# Reading a minibinder's interface, swap by swap

Our target is a phosphotyrosine protein phosphatase I domain-containing protein from the FCB group of bacteria: MDKKKVIFICTGNACRSQMAEGLLRHMAGNKFEVYSAGSHPSRLHPASVAVMAEWGIDIAHHKSEPINNYLDTGIDIAITVCDNAQQSCPTFPGNVEQIHWGLDDPYHGWEADPQDLPPYRETRDELKKRIEGFLLGKEIITKKVNKI

And here is our starting binder, 64 residues long: SPIPNYFRPLRQMIRERDVEMGYWFLRWVRKYVEEELSEEEKREANPVLDELERQIDRVKAEQQ

Predicted complex (target, then binder):
């Protein structure tokens, strides 16, 4: 059976949606094909890579991409993770389940200062809880995510 | 040891030739090594970080 296709959408596709993509793929990639995109794509943020690596999840190969790349790929579930993306997200063709998780933006600039990581950790931790709830609602047994 | 989790993203950044992210992430990993690892673990990790830094330096030089 084909896996359901899930896309996480935020504005820049730098932080929230990238972390969500990594988390869901790690926890349930055997059940889902997972993607992320942005309404105004920018660049994968290195702080996102750092806080995910703390949990042993490697997202360094992820790319920031426009939503339009995914409109014709058969998306089954679209999850917007910021309020701006909810307002600007185009309609996916087909019968797509829409979910909204309004998370705070962890971004504090592109500075290379590890002391700025706590907001990114908070976002990662919140996304884990949201994804766990999503998977529980789908009756899916999850792979445990371990802190390092 | 969690240290392989940090080297792999850094190697990916080098493969992608992303000098800015590479240096940023290298600084983060060096801080982790200094603050969290035993002296024995530092002796194992620092030569790897030094080599990875040389690889980033080479990519930077090629882009100039």
């Amino acid at each position: 059976m084909d896996k359901k296709k899930v896309i996480f959408i935020c504005t820049g596709n730098a932080c929230r949606s990238q972390m969500a993509e990594g988390l869901l793929r790690h926890m349930a990639g055997n059940k889902f094909e997972v993607y992320s995109a942005g309404s105004h794509p920018s660049r994968l943020h290195p702080a996102s890579v750092a806080v995910m690596a703390e949990w042993g999840i490697d997202i360094a190969h992820h790319k920031s991409e426009p939503i339009n790349n995914y409109l014709d790929t058969g998306i089954d579930i679209a999850i917007t993770v910021c309020d701006n993306a909810q307002q600007s997200c185009p309609t996916f063709p087909g019968n797509v389940e829409q979910i909204h998780w309004g998370l705070d933006d962890p971004y504090h600039g592109w500075e290379a200062d590890p002391q700025d990581l706590p907001p990114y950790r908070e976002t990662r931790d919140e996304l884990k809880k949201r994804i766990e709830g999503f998977l529980l609602g789908k009756e899916i047994i999850t792979k445990k995510v371990n802190k390092i | 040891s969690p240290i392989p989790n940090y080297f792999r993203p850094l190697r990916q950044m080098i493969r992608e030739r992303d000098v800015e992210m590479g240096y940023w992430f290298l600084r983060w990993v060096r801080k982790y090594v200094e603050e969290e690892l035993s002296e024995e673990e530092k002796r194992e990790a620092n030569p790897v970080l030094d080599e990875l830094e040389r690889q980033i330096d080479r990519v930077k030089a090629e882009q100039q």

Let's look at the site. The binder's first helix lies along the target's Val49, Ala53 and the loop from Asp58 to Lys63. Its second helix runs past the target's Arg43, over Pro46 and Ala50, and toward Pro114 and Leu117.

Every structure and effect here comes from computer prediction, without experimental confirmation. We compare each variant with the reference, the best design so far, which at first is the starting binder.

## Tryptophan 28 to arginine

The binder's Trp28, on the second helix, rests against the target's Ala50, Glu54, Pro114 and Leu117. If this swap is applied, binding is predicted to go down. The variant has no reliable placement on the target, so we can only infer that a charged side chain suits this largely nonpolar patch poorly.

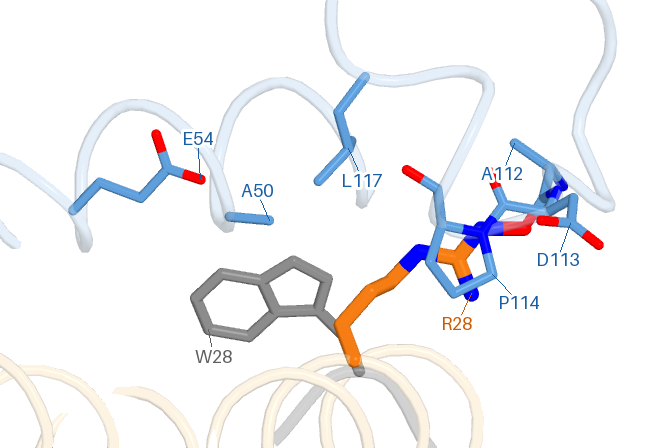
Tryptophan 28 (gray) to arginine (orange), with the target's Ala50, Glu54, Pro114 and Leu117 in blue. In every panel, a dashed line is a polar contact in that particular model; the discussion ignores those that don't recur across predictions.

## Glutamate 16 to arginine

On the first helix, Glu16 forms a salt bridge with the target's Lys63. If you reverse its charge, predicted binding stays put. Arginine hydrogen-bonds to the backbone of the target's Ala60 and leans on His61, which may make up for the lost bridge. We keep glutamate.

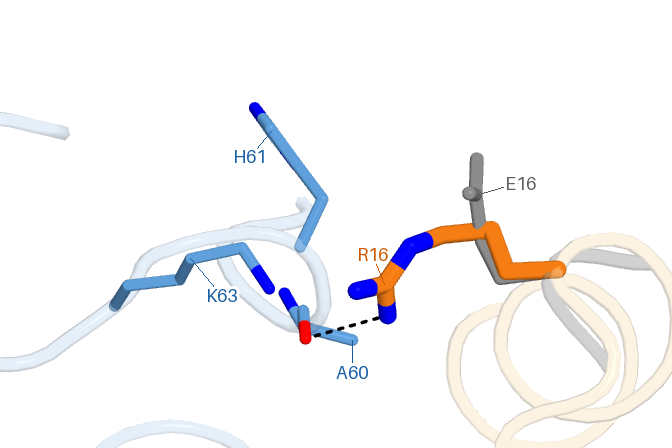
Glutamate 16 to arginine near the target's Ala60, His61 and Lys63, with the old binder overlaid on the new pose.

## Tyrosine 6 to isoleucine

Tyr6, early in the first helix, lies against the target's Ala53 and Glu54. Assuming the binder acquires isoleucine here, the modelled complex is about as stable as before. Isoleucine finds no lasting contact, but the binder's Trp24 gains a hydrogen bond to the target's Ala112 backbone, so adjustments elsewhere may compensate. Tyrosine stays.

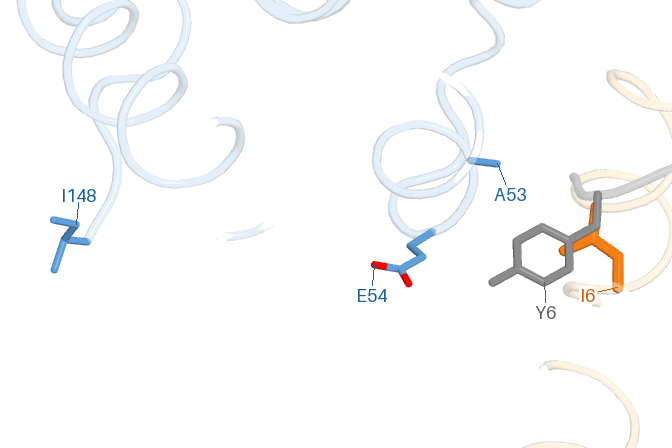
Tyrosine 6 to isoleucine, with the target's Ala53, Glu54 and Ile148.

## Phenylalanine 25 to arginine

Phe25, on the second helix, covers the target's Val49 and Ala50. If arginine takes its place, binding is expected to go down. No convincing bound arrangement emerges. The likely trouble is that these nonpolar target residues offer a charge nothing to pair with.

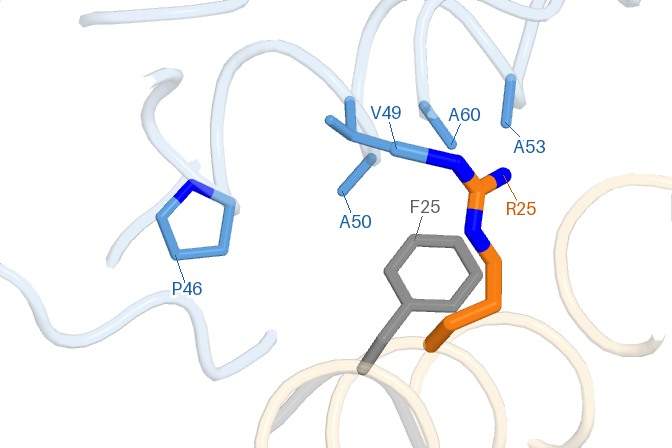
Phenylalanine 25 to arginine, with the target's Pro46, Val49 and Ala50.

## Phenylalanine 25 to methionine

Now the same ring over the target's Val49 and Ala50 gives way to a flexible, nonpolar chain. If you make this swap, predicted binding goes down. The binder's placement is again uncertain. Being hydrophobic seems insufficient here, and the ring's flat, rigid shape may matter too.

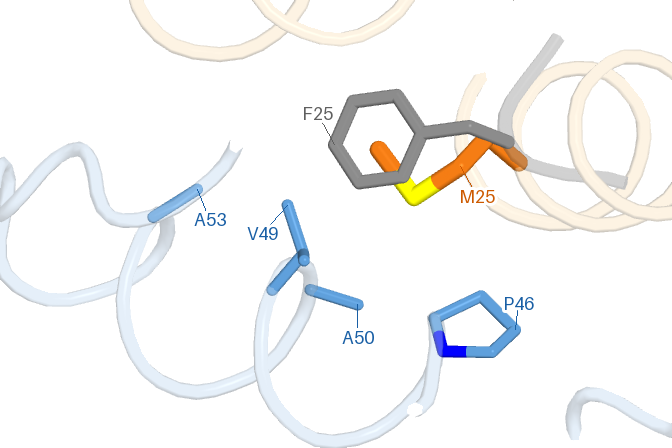
Phenylalanine 25 to methionine, with the target's Pro46, Val49, Ala50 and Ala53.

## Proline 9 to glutamate and phenylalanine 25 to histidine

Pro9, in the first helix, touches the target's Val49 and Asp58, while Phe25 covers Val49 and Ala50. Assuming the binder acquires both swaps, the complex is predicted to be less stable. We have no trustworthy contacts to read. Glutamate could repel the target's Asp58, and histidine could be too polar, but we cannot separate them.

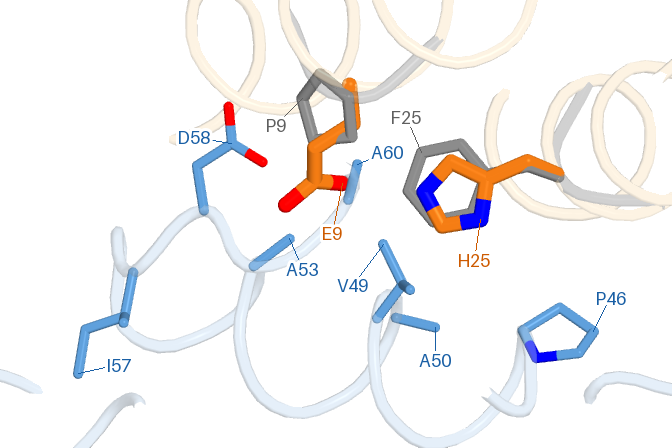
Proline 9 to glutamate and phenylalanine 25 to histidine, overlaid on the earlier pose near the target's Val49, Ala50 and Asp58.

## Proline 9 to tyrosine

Here Pro9 changes alone, beside the target's Val49 and Asp58. If this swap is applied, computed binding goes down. The variant finds no dependable position, perhaps because a large ring cannot fit where the helix passes so close to the target. Our reference is still the starting binder.

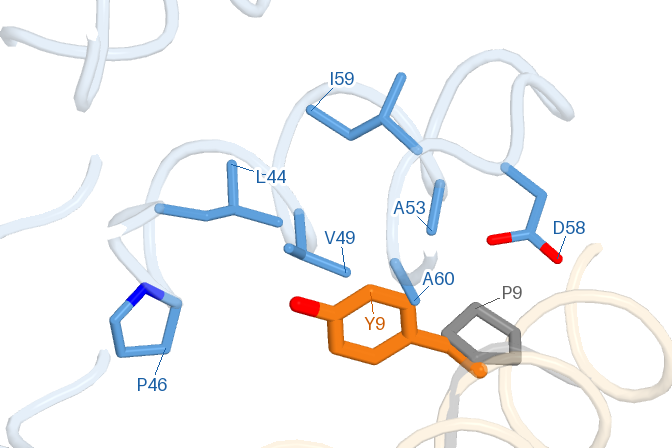
Proline 9 to tyrosine, overlaid on the earlier pose near the target's Val49, Ala53, Asp58 and Ala60.

## Proline 2 to phenylalanine

At the binder's tip, Pro2 meets the target's Ile148. If you put phenylalanine there, predicted binding stays about level. The ring only grazes the target's Glu54, and the binder's Asn5 loses touch with the target's Gly56 and Ile148. These peripheral contacts apparently count for little, and proline stays.

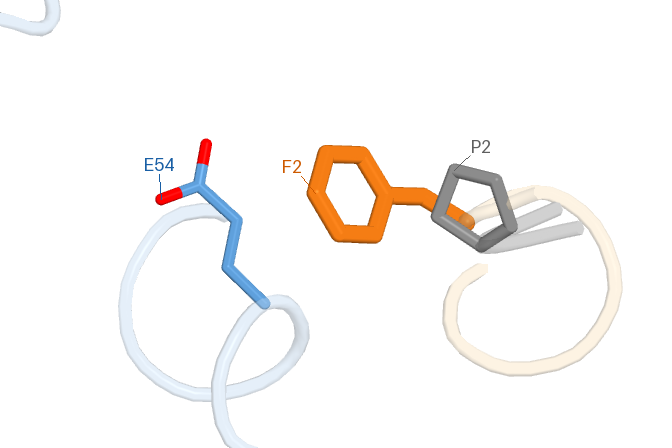
Proline 2 to phenylalanine near the target's Glu54, with the old binder overlaid on the new pose.

## Tryptophan 28 to phenylalanine

We return to Trp28, among the target's Ala50, Glu54, Pro114 and Leu117. Assuming the binder acquires this smaller ring, the complex is predicted to be far more stable. This becomes our reference.

Phe28 leaves the target's Glu54, keeps the other partners and adds Ala112 and Asp113. The first helix gains too, with Asn5 hydrogen-bonding to the target's Ala53 backbone and Met13 reaching its Ala60. A compact ring plausibly lets both helices settle better.

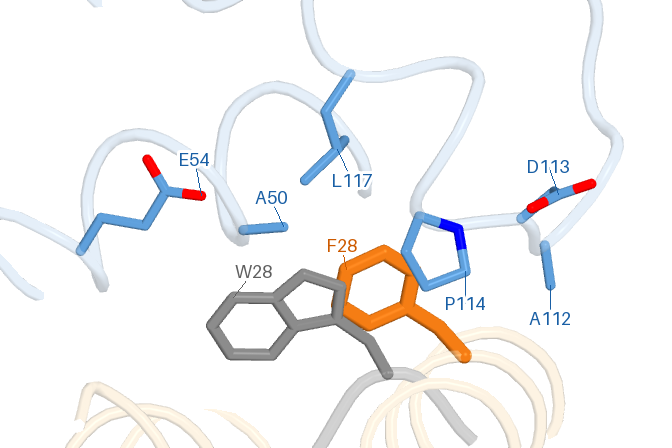
Tryptophan 28 to phenylalanine, with the target's Ala50, Glu54, Ala112, Asp113, Pro114 and Leu117.

## Glutamate 16 to tyrosine and lysine 31 to histidine

In this reference, Glu16 touches the target's His61 and pairs with its Lys63. On the second helix, Lys31 touches the target's Pro114 and pairs with its Asp113. If both swaps are applied, predicted binding falls sharply. The new rings still meet His61 and Pro114, but both salt bridges disappear. That may be the cost, though we cannot assign it to either swap.

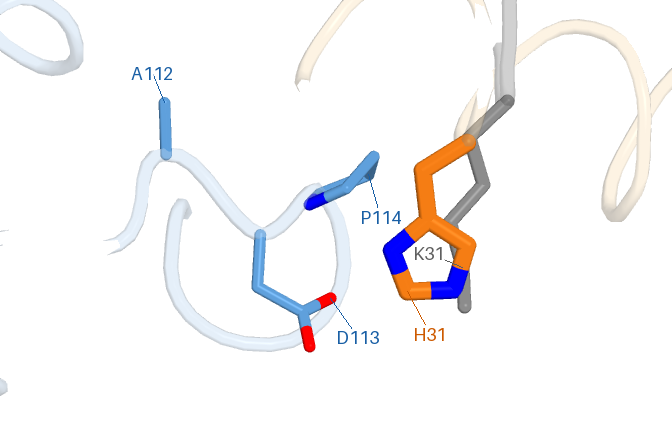
Lysine 31 to histidine, with the target's Ala112, Asp113 and Pro114.

## Proline 9 to serine

Pro9 now rests on the target's Val49 alone. If you make it serine, predicted binding goes up, and we carry the swap forward. Serine merely brushes the target's Val49, Ala53, Asp58 and Ala60, so contacts hardly explain the gain. Perhaps it helps by staying small while restoring the backbone hydrogen-bond donor that proline lacks.

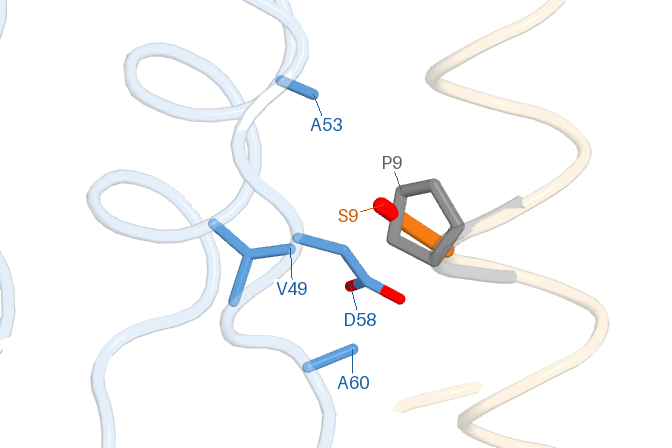
Proline 9 to serine, with the target's Val49, Ala53, Asp58 and Ala60.

## Tyrosine 6 to methionine and glutamate 35 to aspartate

Tyr6 now lies on the target's Ala50 and Ala53, and the second helix's Glu35 sits near the target's similarly charged Asp113. Assuming the binder acquires both swaps, the modelled complex is far less stable. Met6 holds only Ala53, Asp35 has no steady partner, and the binder's Asn5 shifts its hydrogen bond from the target's Ala53 to Gly56. The first helix may be seated less well, but neither swap is isolated.

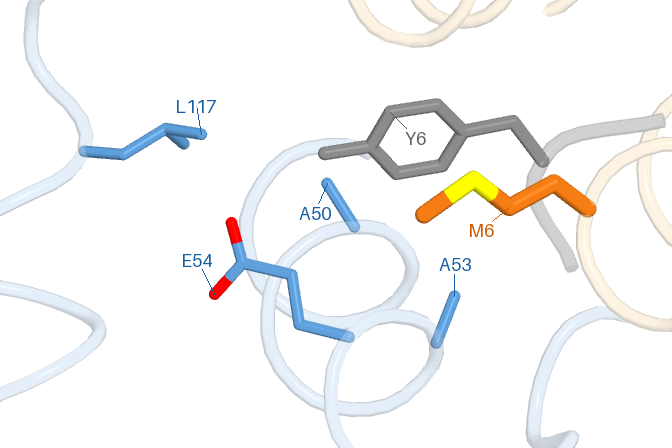
Tyrosine 6 to methionine, with the target's Ala50, Ala53, Glu54 and Leu117.

## Glutamine 12 to threonine and tryptophan 24 to glutamate

Gln12, on the first helix, touches the target's Ala60 and His61. Trp24, on the second, spreads across the target's Pro46, Ala47 and Trp110 through Ala112, hydrogen-bonding to the Trp110 backbone. If both swaps are applied, binding is predicted to go up, and both enter the reference.

Thr12 keeps glutamine's partners and hydrogen-bonds to the target's Asp58, which also gains a hydrogen bond from the binder's Ser9 and a salt bridge from its Arg8. Glu24 replaces the binder's Asp18 in a salt bridge with the target's Arg43. These polar links seem to outweigh the lost tryptophan contacts, though credit belongs to the pair.

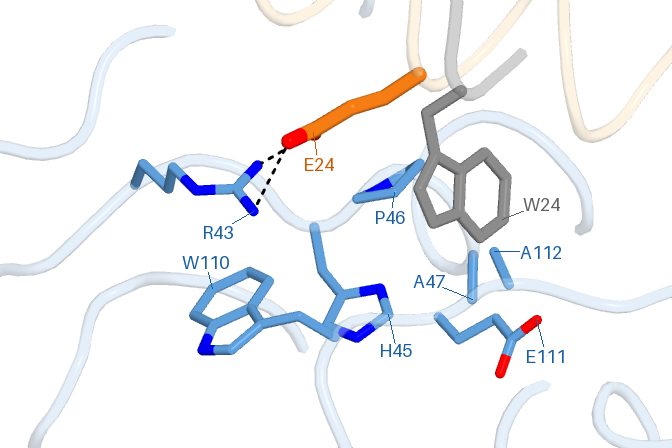
Tryptophan 24 to glutamate, with the target's Arg43, Pro46, Ala47, Trp110 and Ala112.

## Lysine 31 to methionine and glutamate 35 to methionine

Lys31 lies on the target's Pro114 and bridges to its Asp113, while Glu35 skims the target's Pro114 and Gln115. If you make both methionine, predicted binding holds steady. Both new side chains touch Pro114, and Met31 still meets Asp113, so nonpolar contact may offset the missing bridge. The reference stands.

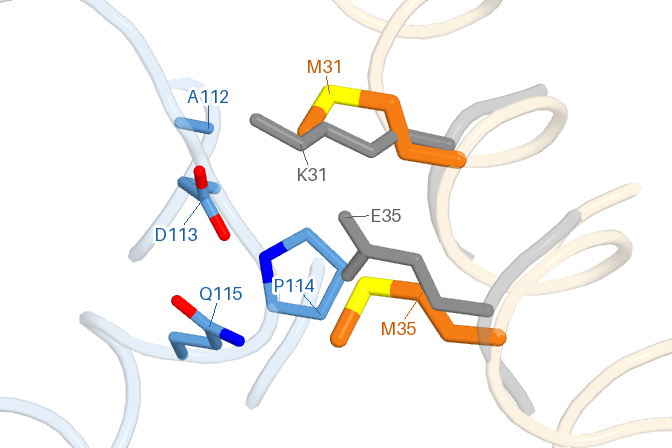
Lysine 31 and glutamate 35 to methionine, with the target's Asp113, Pro114 and Gln115.

## Methionine 21 to phenylalanine

Met21, early in the second helix, sits against the target's Leu44 and Pro46. Assuming the binder acquires a ring here, the complex is expected to be about as stable as before. Phenylalanine adds the target's His45 and Val49, so notice that more contact need not improve a prediction. Methionine apparently suffices, and we keep it.

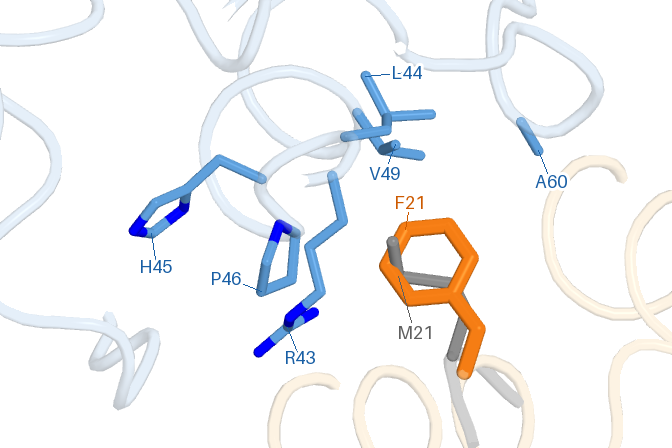
Methionine 21 to phenylalanine, with the target's Leu44, His45, Pro46 and Val49.

## Serine 9 to isoleucine

Ser9 is now hydrogen-bonded to the target's Asp58. If isoleucine replaces it, computed binding drops steeply. Isoleucine presses against the target's Val49, Ala53, Asp58 and Ala60, but its side chain cannot make that bond, and the binder's Arg8 loses its packing against Asp58. As with tyrosine here, crowding is a likely cause.

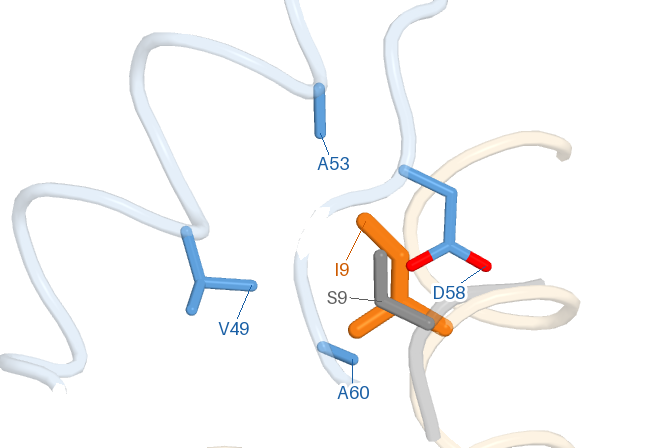
Serine 9 to isoleucine, with the target's Val49, Ala53, Asp58 and Ala60.

## Glutamate 20 to glutamine and phenylalanine 25 to asparagine

On the second helix, Glu20 just reaches the target's Arg43, while Phe25 covers its Pro46, Val49 and Ala50. If you make both swaps, predicted binding goes down a long way. Gln20 still grazes Arg43, Asn25 only skims Pro46 and Val49, and the binder's Ser9 loses its bond to the target's Asp58. The earlier single swaps at position 25 make the missing ring our main suspect, though glutamine may contribute.

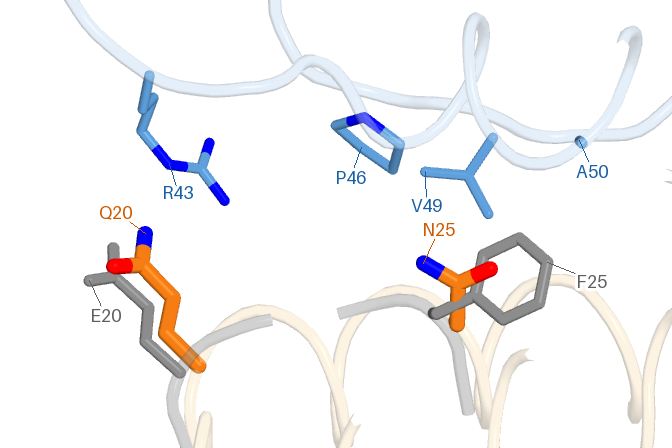
Glutamate 20 to glutamine and phenylalanine 25 to asparagine, with the target's Arg43, Pro46, Val49 and Ala50.

## Glutamate 35 to glutamine

Glu35 makes only glancing contact with the target's Pro114 and Gln115. Assuming the binder acquires the neutral amide, the modelled complex is roughly as stable as before. Gln35 settles on Pro114, and the binder's Lys31 gains a salt bridge to the target's Glu111. The charge at position 35 seems dispensable, and the reference is unchanged.

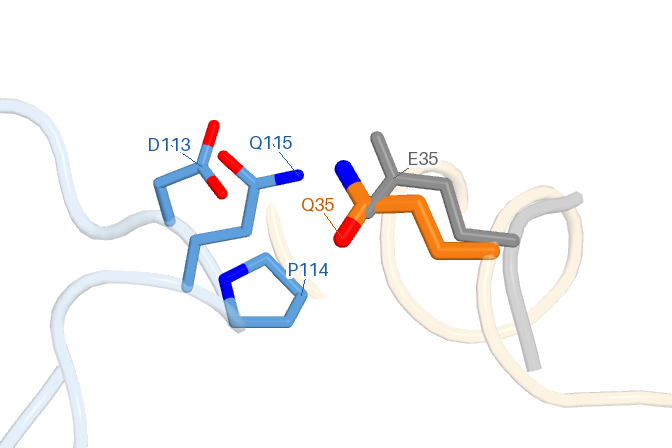
Glutamate 35 to glutamine, with the target's Asp113, Pro114 and Gln115.

## Proline 2 to tyrosine

Pro2 now rests against the target's Glu54. If this swap is applied, predicted binding stays flat. Tyrosine keeps that contact, and a new salt bridge from the binder's Arg27 to the target's Asp113 brings no evident gain. The tip seems tolerant, and we retain proline.

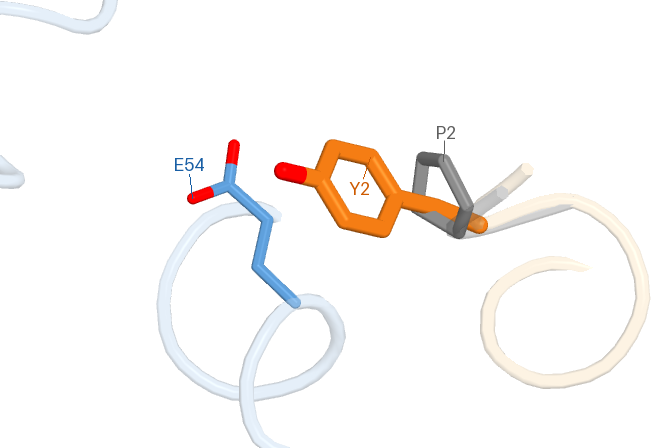
Proline 2 to tyrosine, with the target's Glu54.

## What this target wants from a binder

Our best design combines proline 9 to serine, glutamine 12 to threonine, tryptophan 24 to glutamate and tryptophan 28 to phenylalanine. Its interface is confidently modelled, and it is predicted to bind far better than the start: SPIPNYFRSLRTMIRERDVEMGYEFLRFVRKYVEEELSEEEKREANPVLDELERQIDRVKAEQQ

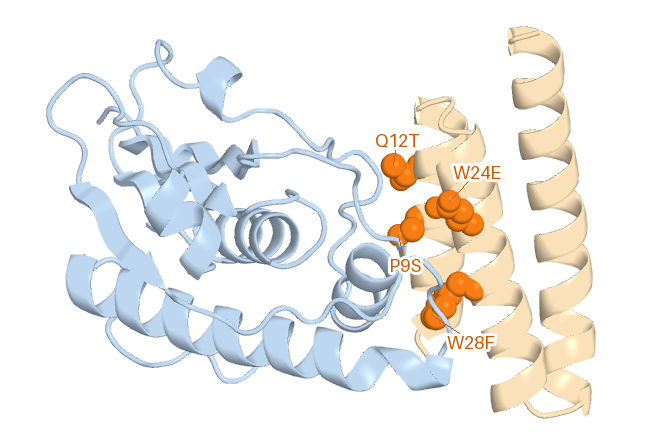
The whole final complex, with the target pale blue, the binder pale orange and the side chains that differ from the start as orange spheres.

So what should you take away? The predictions favor two phenylalanines on the second helix: Phe25 over the target's Pro46, Val49 and Ala50, and Phe28 among its Ala50, Pro114 and Leu117. They disfavor arginine at either position, a flexible or polar substitute at 25, and the bulkier tryptophan at 28.

Beside that nonpolar center, they favor a small serine at binder position 9, where bulky side chains fare poorly. They also favor Thr12 and Glu24, tested only together, as partners for the target's Asp58 and Arg43.

Binder positions 2, 21 and 35 show some freedom. Positions 6, 16 and 31 each tolerate a swap too, but the predictions warn against Tyr16 with His31, which removes both flanking salt bridges, and against Met6 with Asp35.